Substitutions in a minibinder against NADP-dependent isocitrate dehydrogenase

The target is NADP-dependent isocitrate dehydrogenase from Bacillota, possibly a single domain of it: MDERHQELKRIVSVVALICLSEEFMALRKELESLYLKHDNESAPVLAFQDALYSLIAQEEIDLLRVRAF
The starting minibinder, which serves as the first baseline: SEDEEEKELIKELLLVVIEMATALMDKILKEAGETGEEPEEVAERHEDDLEEAIEYLRERLAEELDEEEVELFVEAFRIVFNAFIRDN

Structure prediction before any mutation:
Amino acid sequence: MDERHQELKRIVSVVALICLSEEFMALRKELESLYLKHDNESAPVLAFQDALYSLIAQEEIDLLRVRAF
Amino acid sequence: SEDEEEKELIKELLLVVIEMATALMDKILKEAGETGEEPEEVAERHEDDLEEAIEYLRERLAEELDEEEVELFVEAFRIVFNAFIRDN
Repeated sequence: MDERHQELKRIVSVVALICLSEEFMALRKELESLYLKHDNESAPVLAFQDALYSLIAQEEIDLLRVRAF
Repeated sequence: SEDEEEKELIKELLLVVIEMATALMDKILKEAGETGEEPEEVAERHEDDLEEAIEYLRERLAEELDEEEVELFVEAFRIVFNAFIRDN
């Protein structure tokens, strides 16, 4: 089985799970509130993006450990 | 170091996917605020813009990835986009 194809399927699944998670939603709300206090017109989009990047980066650390074996 | 270069490529492409999806979200949300429509209504009206972005994404990704891999990233794009539109 192609190792890259399997890794990509896992990454897509991780993105899907993050987008549905309570942790992601809570982080979005916290960041959106902060960005609105600073009059950021794109607060909902920026909060979504930053929350998603943050949780994907956390999963990247786990991915690196798995590949090191 | 080919494995490290490949990991960096995959990460960079995922970030591009997310950035393209969020750029379209921002455009839709801004229009929804101007018209008083729900974001989902605006997104339906601009379904051709969504498919155009996806075709552009396919073309960019095909330079680095095979057809199956390209469709996995297209799936990620749709997941991210739909999650935002439904929640706002």
The structures and outcomes below are computed, not measured: each label reflects a predicted interface, not an affinity from the bench.

1. What happens to binding of the target when the binder carries K11R? Lys11 sits on the binder's first helix, where it forms a salt bridge with the target's Glu60.
Result: Binding probably stays level, and the baseline keeps Lys11. Arg11 only grazes Glu60. Both side chains are positively charged, and the flat outcome suggests that this salt bridge contributes little.

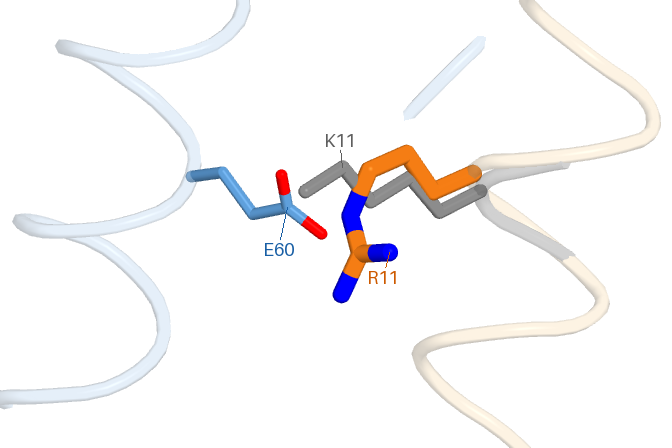
Close-up of K11R beside the target's Glu60, with the old side chain in gray, the new one in orange and target residues in blue. In every panel, a dashed line is a polar contact in that particular model; a bond that most other predictions lack is treated as absent in the text.

2. Say whether L14V + E64D + F73V + A76K raises binding. In the baseline, Leu14 (first helix) lightly touches the target's Ile11, Val15 and Ile56, Glu64 (end of the second helix) brushes Arg4, Phe73 (third helix) rests on Leu8, and Ala76 (third helix) grazes Val12.
Result: It doesn't; predicted binding is lower, and the baseline stands. Val14 now sits firmly on Val15, Asp64 makes a hydrogen bond to Arg4 through its backbone, and Lys76 reaches Val12 and Ala16. Val73, however, only skims Leu8 and Val12, and elsewhere binder Glu68 loses its hydrogen bond to the target's His5. The smaller side chain at 73 may leave Leu8 less well covered, but the four substitutions can't be separated.

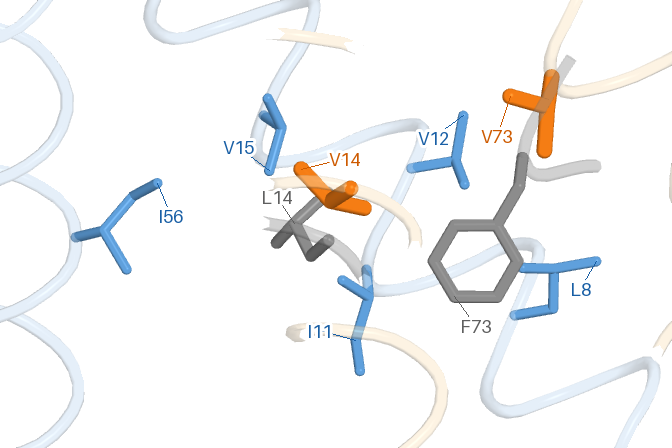
Close-up of L14V and F73V near the target's Leu8, Ile11, Val12, Val15 and Ile56.

3. Is L14Y + L65F + E69L + E75D something I'd regret ordering, binding-wise? Leu14 has the light contacts described above, and Leu65, in the loop before the third helix, just reaches the target's Arg4. On the third helix, Glu69 has a salt bridge with Arg4, a hydrogen bond to His5 and contact with Leu8, though it also lies near the like-charged Asp2. Glu75 rests against Val12.
Result: Probably; predicted binding gets much worse, and the baseline is unchanged. The model finds no reliable placement for this binder, so there are no new contacts to interpret. Losing the negative charge that faces Arg4 is one plausible cause, but with four substitutions made together it remains a suspicion.

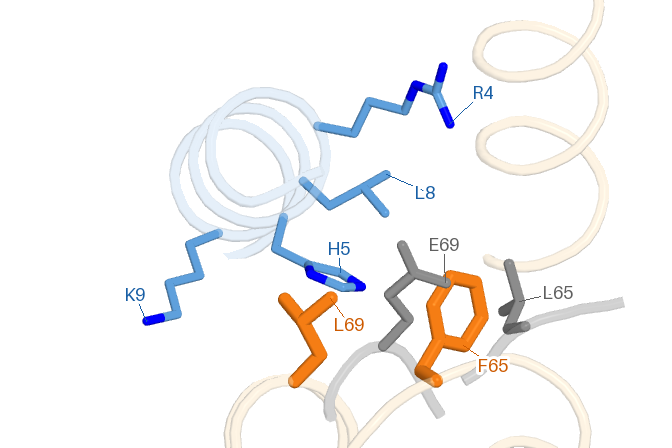
Close-up of E69L and L65F near the target's Arg4, His5, Leu8 and Lys9.

4. What happens to binding of the target when the binder carries D26E? Asp26, on the first helix, hydrogen-bonds to the target's Ser42 and lies against Val45.
Result: Binding probably stays level, so Asp26 remains in the baseline. Glu26 keeps the hydrogen bond to Ser42 but gives up the contact with Val45. Both residues are acids, which likely explains why the exchange is tolerated.

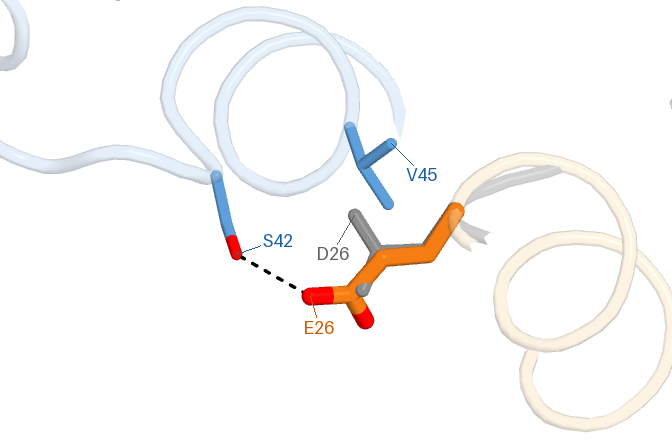
Close-up of D26E near the target's Ser42 and Val45.

5. Say whether E6Q + I79L raises binding. Glu6, near the start of the first helix, forms a salt bridge with the target's Arg4 and lies against it. Ile79, on the third helix, sits on Ala16.
Result: It doesn't; predicted binding drops, and neither substitution is kept. Gln6 merely skims Arg4, while Leu79 still covers Ala16. Glutamine carries no charge, so the lost salt bridge is the likelier cause, though the pair was not split.

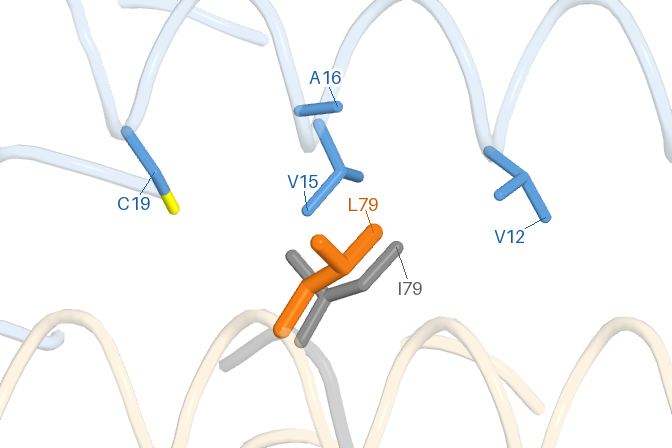
Close-up of I79L near the target's Val12, Val15, Ala16 and Cys19.

6. Is M25I + E64Y + L65W + E68M something I'd regret ordering, binding-wise? Met25, on the first helix, covers the target's Phe48. Glu64 and Leu65 both lightly touch Arg4, and Glu68, at the start of the third helix, lies against His5 and hydrogen-bonds to it.
Result: Probably; predicted binding gets much worse, and the baseline holds. Again the model can't place the binder dependably, so the new side chains have no contacts to report. E68M removes an acid that had a polar partner, which may contribute, but no single substitution can be blamed.

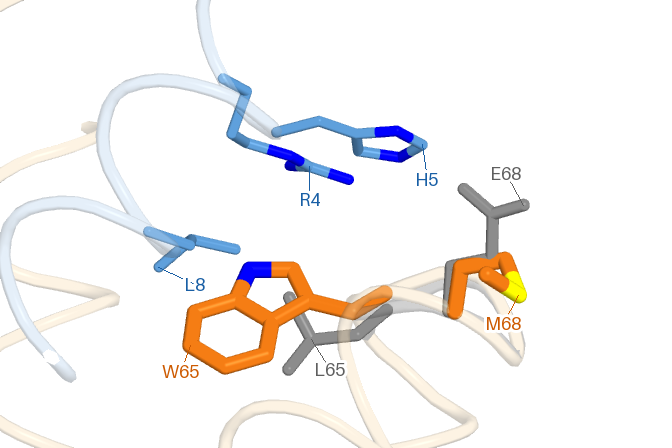
Close-up of L65W and E68M, with the variant laid onto the earlier design's pose, near the target's Arg4, His5 and Leu8.

7. What happens to binding of the target when the binder carries L29T + F84R? Leu29, late in the first helix, rests on the target's Pro44. Phe84, late in the third helix, covers Pro44, Val45 and Phe48.
Result: Binding probably deteriorates, and by a wide margin; the baseline stays put. No trustworthy arrangement emerges from the model. Arg84 would bring a positive charge to a nonpolar patch, and Thr29 is smaller and more polar than leucine. Either could hurt, and the design doesn't say which does.

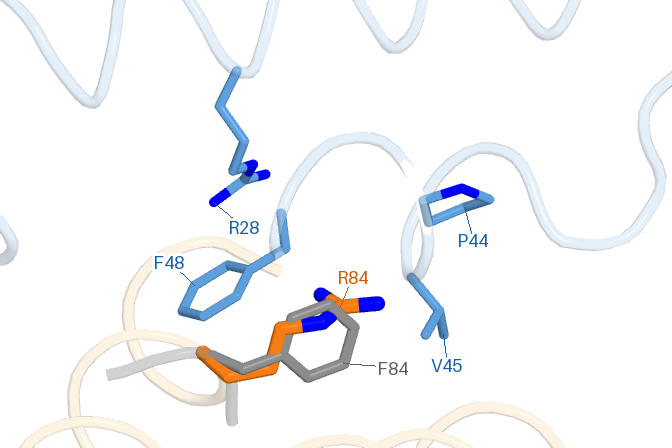
Close-up of F84R near the target's Arg28, Pro44, Val45 and Phe48.

8. Say whether V80L raises binding. Val80, in the middle of the third helix, touches the target's Phe48 and Leu52.
Result: It does, by prediction, and Leu80 joins the baseline. The new side chain keeps both contacts and adds Val15. Leucine is larger than valine and just as nonpolar, so it probably covers more of this greasy surface. As the only substitution here, V80L accounts for the gain.

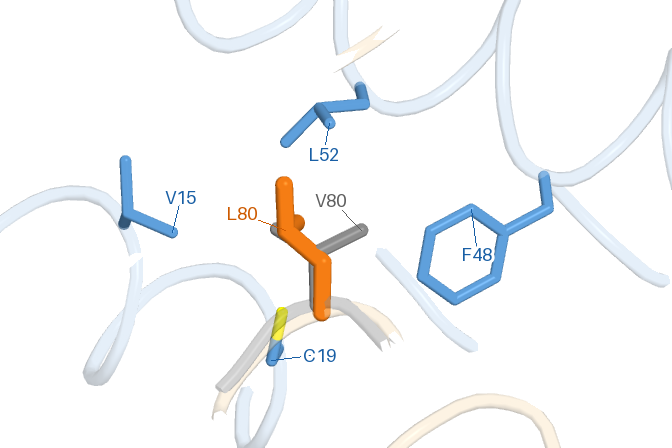
Close-up of V80L near the target's Val15, Cys19, Phe48 and Leu52.

9. Is E19R + F84M something I'd regret ordering, binding-wise? Glu19, on the first helix, grazes the target's Gln49 and Tyr53. Phe84 still covers Pro44, Val45 and Phe48.
Result: Not really; predicted binding is about unchanged, and the baseline keeps Glu19 and Phe84. Arg19 grazes the same two residues, while Met84 holds only Phe48. Binder Lys30 gains Glu41 and a hydrogen bond to Ser42, but binder Met25 loses Phe48. Methionine is still nonpolar, which may be why the reduced contact at 84 costs little overall.

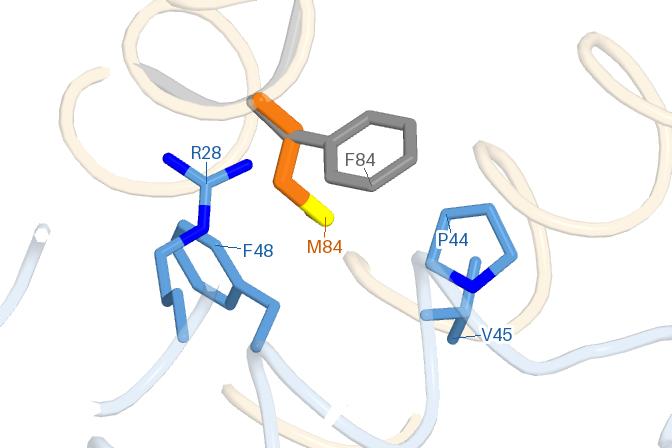
Close-up of F84M near the target's Arg28, Pro44, Val45 and Phe48.

10. What happens to binding of the target when the binder carries D26E + E69L? Asp26 hydrogen-bonds to the target's Ser42 and touches Val45. Glu69 has its salt bridge with Arg4, its hydrogen bond to His5 and its contact with Leu8.
Result: Binding probably deteriorates badly, and the baseline is retained. Glu26 keeps its hydrogen bond to Ser42. Leu69 still touches Arg4, His5 and Leu8, but without the salt bridge or hydrogen bond. D26E alone was level on the earlier baseline, so suspicion falls on E69L: leucine fills the space but can't answer Arg4's charge.

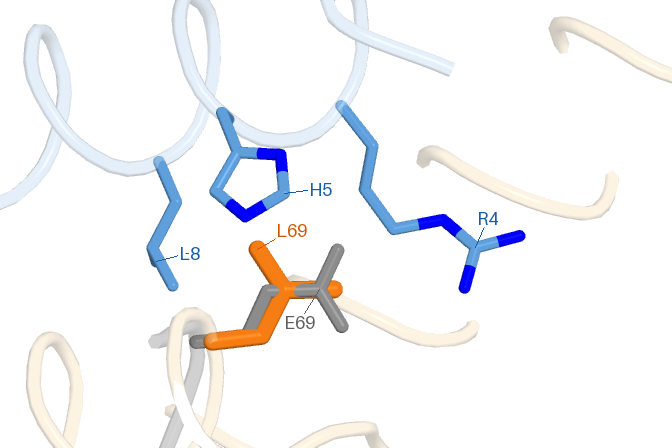
Close-up of E69L near the target's Arg4, His5 and Leu8.

11. Say whether L65F + E75Q raises binding. Leu65, in the loop, lightly touches the target's Arg4, and Glu75, on the third helix, lies against Val12.
Result: It doesn't; predicted binding is lower, and the baseline stays as it was. Yet Phe65 sits more firmly on Arg4, and Gln75 keeps Val12. The contacts don't explain the loss.

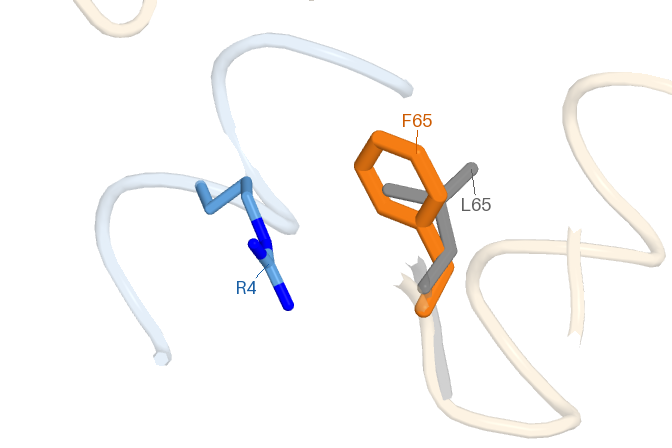
Close-up of L65F near the target's Arg4.

12. Is A76I + F84W something I'd regret ordering, binding-wise? Ala76, on the third helix, barely reaches the target's Val12, and Phe84 covers Pro44, Val45 and Phe48.
Result: No, predicted binding improves, and both substitutions enter the baseline. Ile76 now meets Val12 squarely. Trp84 keeps Val45 and Phe48 but lets go of Pro44. A larger nonpolar side chain at 76 and a retained aromatic ring at 84 both suit this surface, though their shares of the gain are unknown.

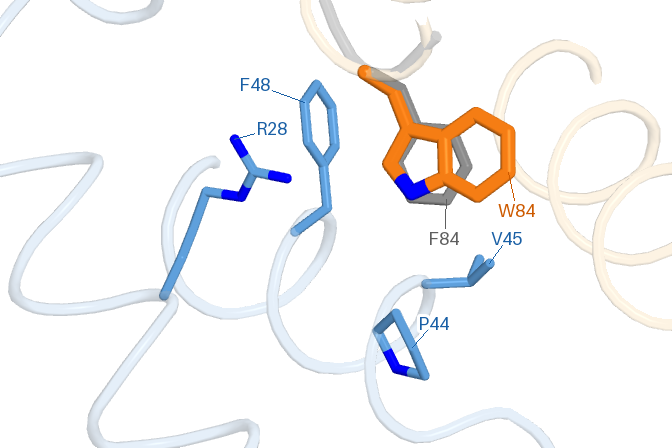
Close-up of F84W near the target's Arg28, Pro44, Val45 and Phe48.

13. What happens to binding of the target when the binder carries I18S + D66L? Ile18, midway along the first helix, covers the target's Leu52 and Tyr53. Asp66, in the loop before the third helix, hydrogen-bonds to His5.
Result: Binding probably deteriorates sharply, and the baseline keeps both residues. Ser18 touches only Tyr53, and Leu66 finds no lasting partner. Binder Glu68 also loses a salt bridge with the target's Lys9. Small, polar serine covers less nonpolar surface and leucine can't replace the aspartate's hydrogen bond, so both may contribute.

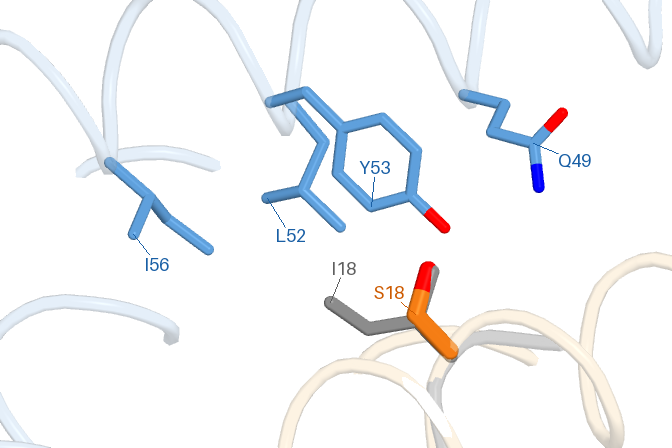
Close-up of I18S near the target's Gln49, Leu52, Tyr53 and Ile56.

14. Say whether E4R + L15I + T22V + L29H raises binding. All four positions lie on the first helix. Glu4 has no stable contact, Leu15 sits on the target's Tyr53, Thr22 on Val45 and Gln49, and Leu29 on Ser42, Pro44 and Val45.
Result: It does, by prediction, and all four substitutions pass into the baseline. His29 hydrogen-bonds to the backbone of Glu41 while still touching Pro44 and Val45. Val22 keeps both its neighbors, Ile15 only grazes Tyr53, and Arg4 of the binder remains without a partner. Binder Lys30 also gains contact with Glu41. The new hydrogen bond is a reasonable candidate for the gain, but it isn't isolated.

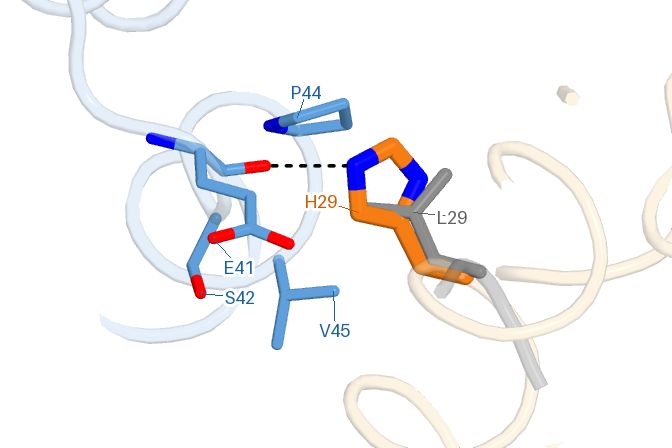
Close-up of L29H near the target's Glu41, Ser42, Pro44 and Val45.

15. Is D26E + L57I something I'd regret ordering, binding-wise? Asp26 holds the target's Ser42 by a hydrogen bond and touches Val45; Leu57, on the second helix, has no steady contact with the target.
Result: Not really; predicted binding is about the same, and neither substitution is adopted. Glu26 again keeps Ser42 and loses Val45, while Ile57 stays clear of the target. Binder Glu19 gains a hydrogen bond to Gln49, and Lys30 loses Glu41. An acid for an acid, and one nonpolar residue for another away from the interface, plausibly change little.

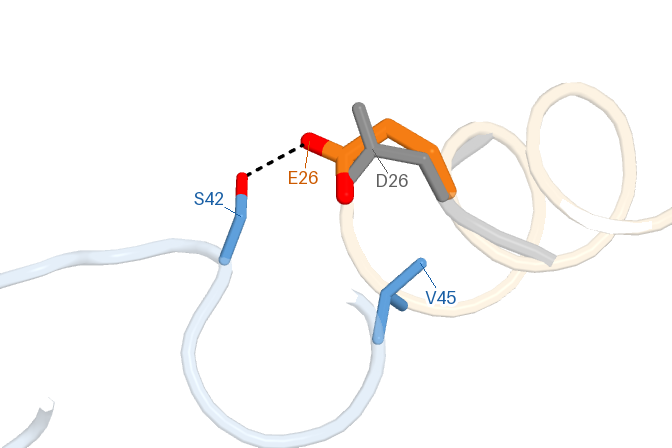
Close-up of D26E near the target's Ser42 and Val45.

16. What happens to binding of the target when the binder carries E2L + K7R? Glu2, at the start of the first helix, has no steady contact, and Lys7, one and a half turns on, lies against the target's Leu63.
Result: Binding probably stays level, and the baseline is untouched. Leu2 now meets Glu3, Arg4 and Glu7 of the target, while Arg7 only skims Leu64. Nonpolar leucine has little to offer charged neighbors, which may be why its extra contacts bring no visible benefit.

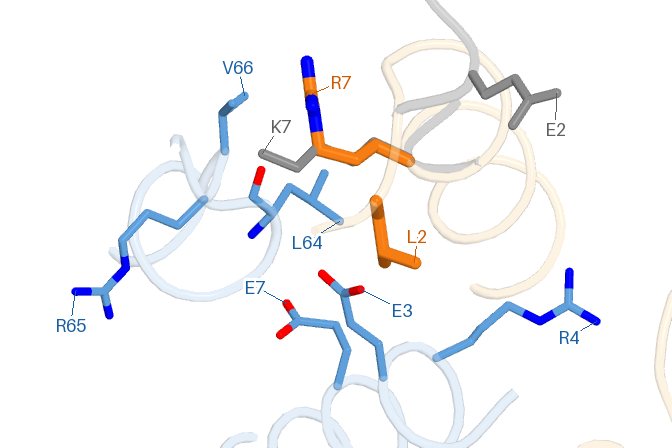
Close-up of E2L and K7R, with the old binder laid onto the new pose, near the target's Glu3, Arg4, Glu7, Leu64, Arg65 and Val66.

17. Say whether M25Q + K30E + I76M + A83L raises binding. Met25 covers the target's Val45 and Phe48, Lys30 touches Glu41, Ile76 sits on Val12, and Ala83, on the third helix, fits against Cys19 and Phe48.
Result: It doesn't; predicted binding falls steeply, and the baseline remains. The model gives no dependable placement, so new contacts can't be read. K30E would set a negative charge near Glu41, and M25Q would put a polar group against nonpolar residues. Both are plausible faults, but neither is proven.

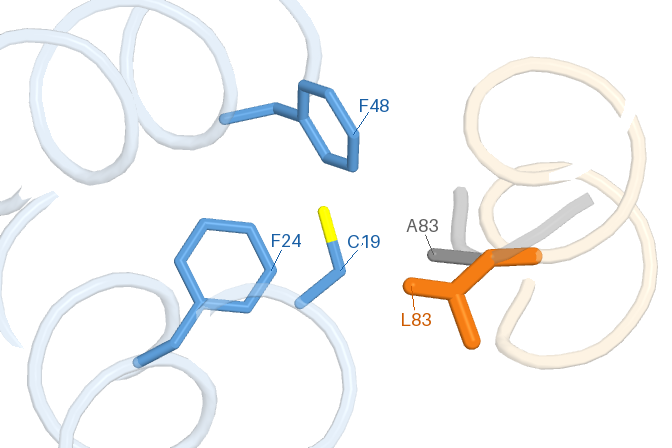
Close-up of A83L near the target's Cys19, Phe24 and Phe48.

The best design overall carries E4R, L15I, T22V, L29H, A76I, V80L and F84W, and is predicted to bind far better than the start: SEDREEKELIKELLIVVIEMAVALMDKIHKEAGETGEEPEEVAERHEDDLEEAIEYLRERLAEELDEEEVELFVEIFRILFNAWIRDN

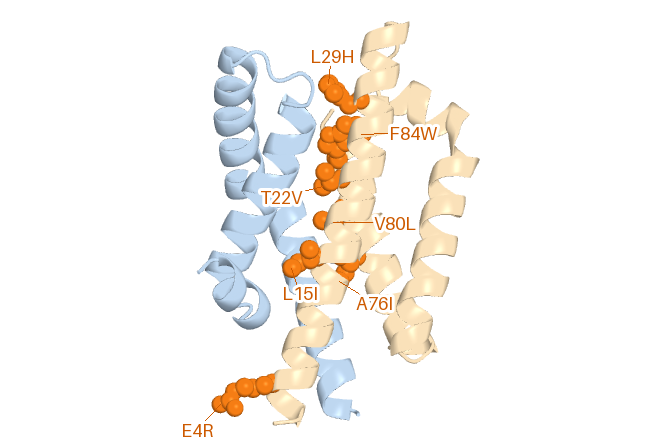
The whole final complex, with the target in pale blue, the binder in pale orange and the side chains that differ from the start as orange spheres.

What does this target want from a binder? The predictions favor a nonpolar core flanked by well-placed charges. On the third helix, leucine at 80 is the clearest lesson, since it was tested alone: it covers the target's Val15, Phe48 and Leu52. Isoleucine at 76, against Val12, and tryptophan at 84, against Val45 and Phe48, arrived together in an improved design. Position 84 seems to tolerate methionine, while arginine there appeared in a failing pair. On the first helix, Ile18 and Met25 supply nonpolar cover, and their replacements appeared only in designs predicted to be much worse.

Around the target's Arg4 and His5, the predictions favor keeping acids: Glu69 above all, with Glu6, Asp66 and Glu68 in support, though the evidence for those three comes from combined substitutions. Near the target's loop, an acid at 26 reaches Ser42, and aspartate and glutamate do equally well. Histidine at 29 can reach the backbone of Glu41, and Lys30 suits that residue's charge. Arginine in place of lysine at 11 looks neutral, as it does at 7 in the one pair tested.

What to avoid, on this evidence, is leucine at 69, a charged residue at 84, and larger aromatics at 65, which appeared only in losing combinations. Extra contact is no guarantee either: Phe65 and Leu2 both gained it without any predicted benefit.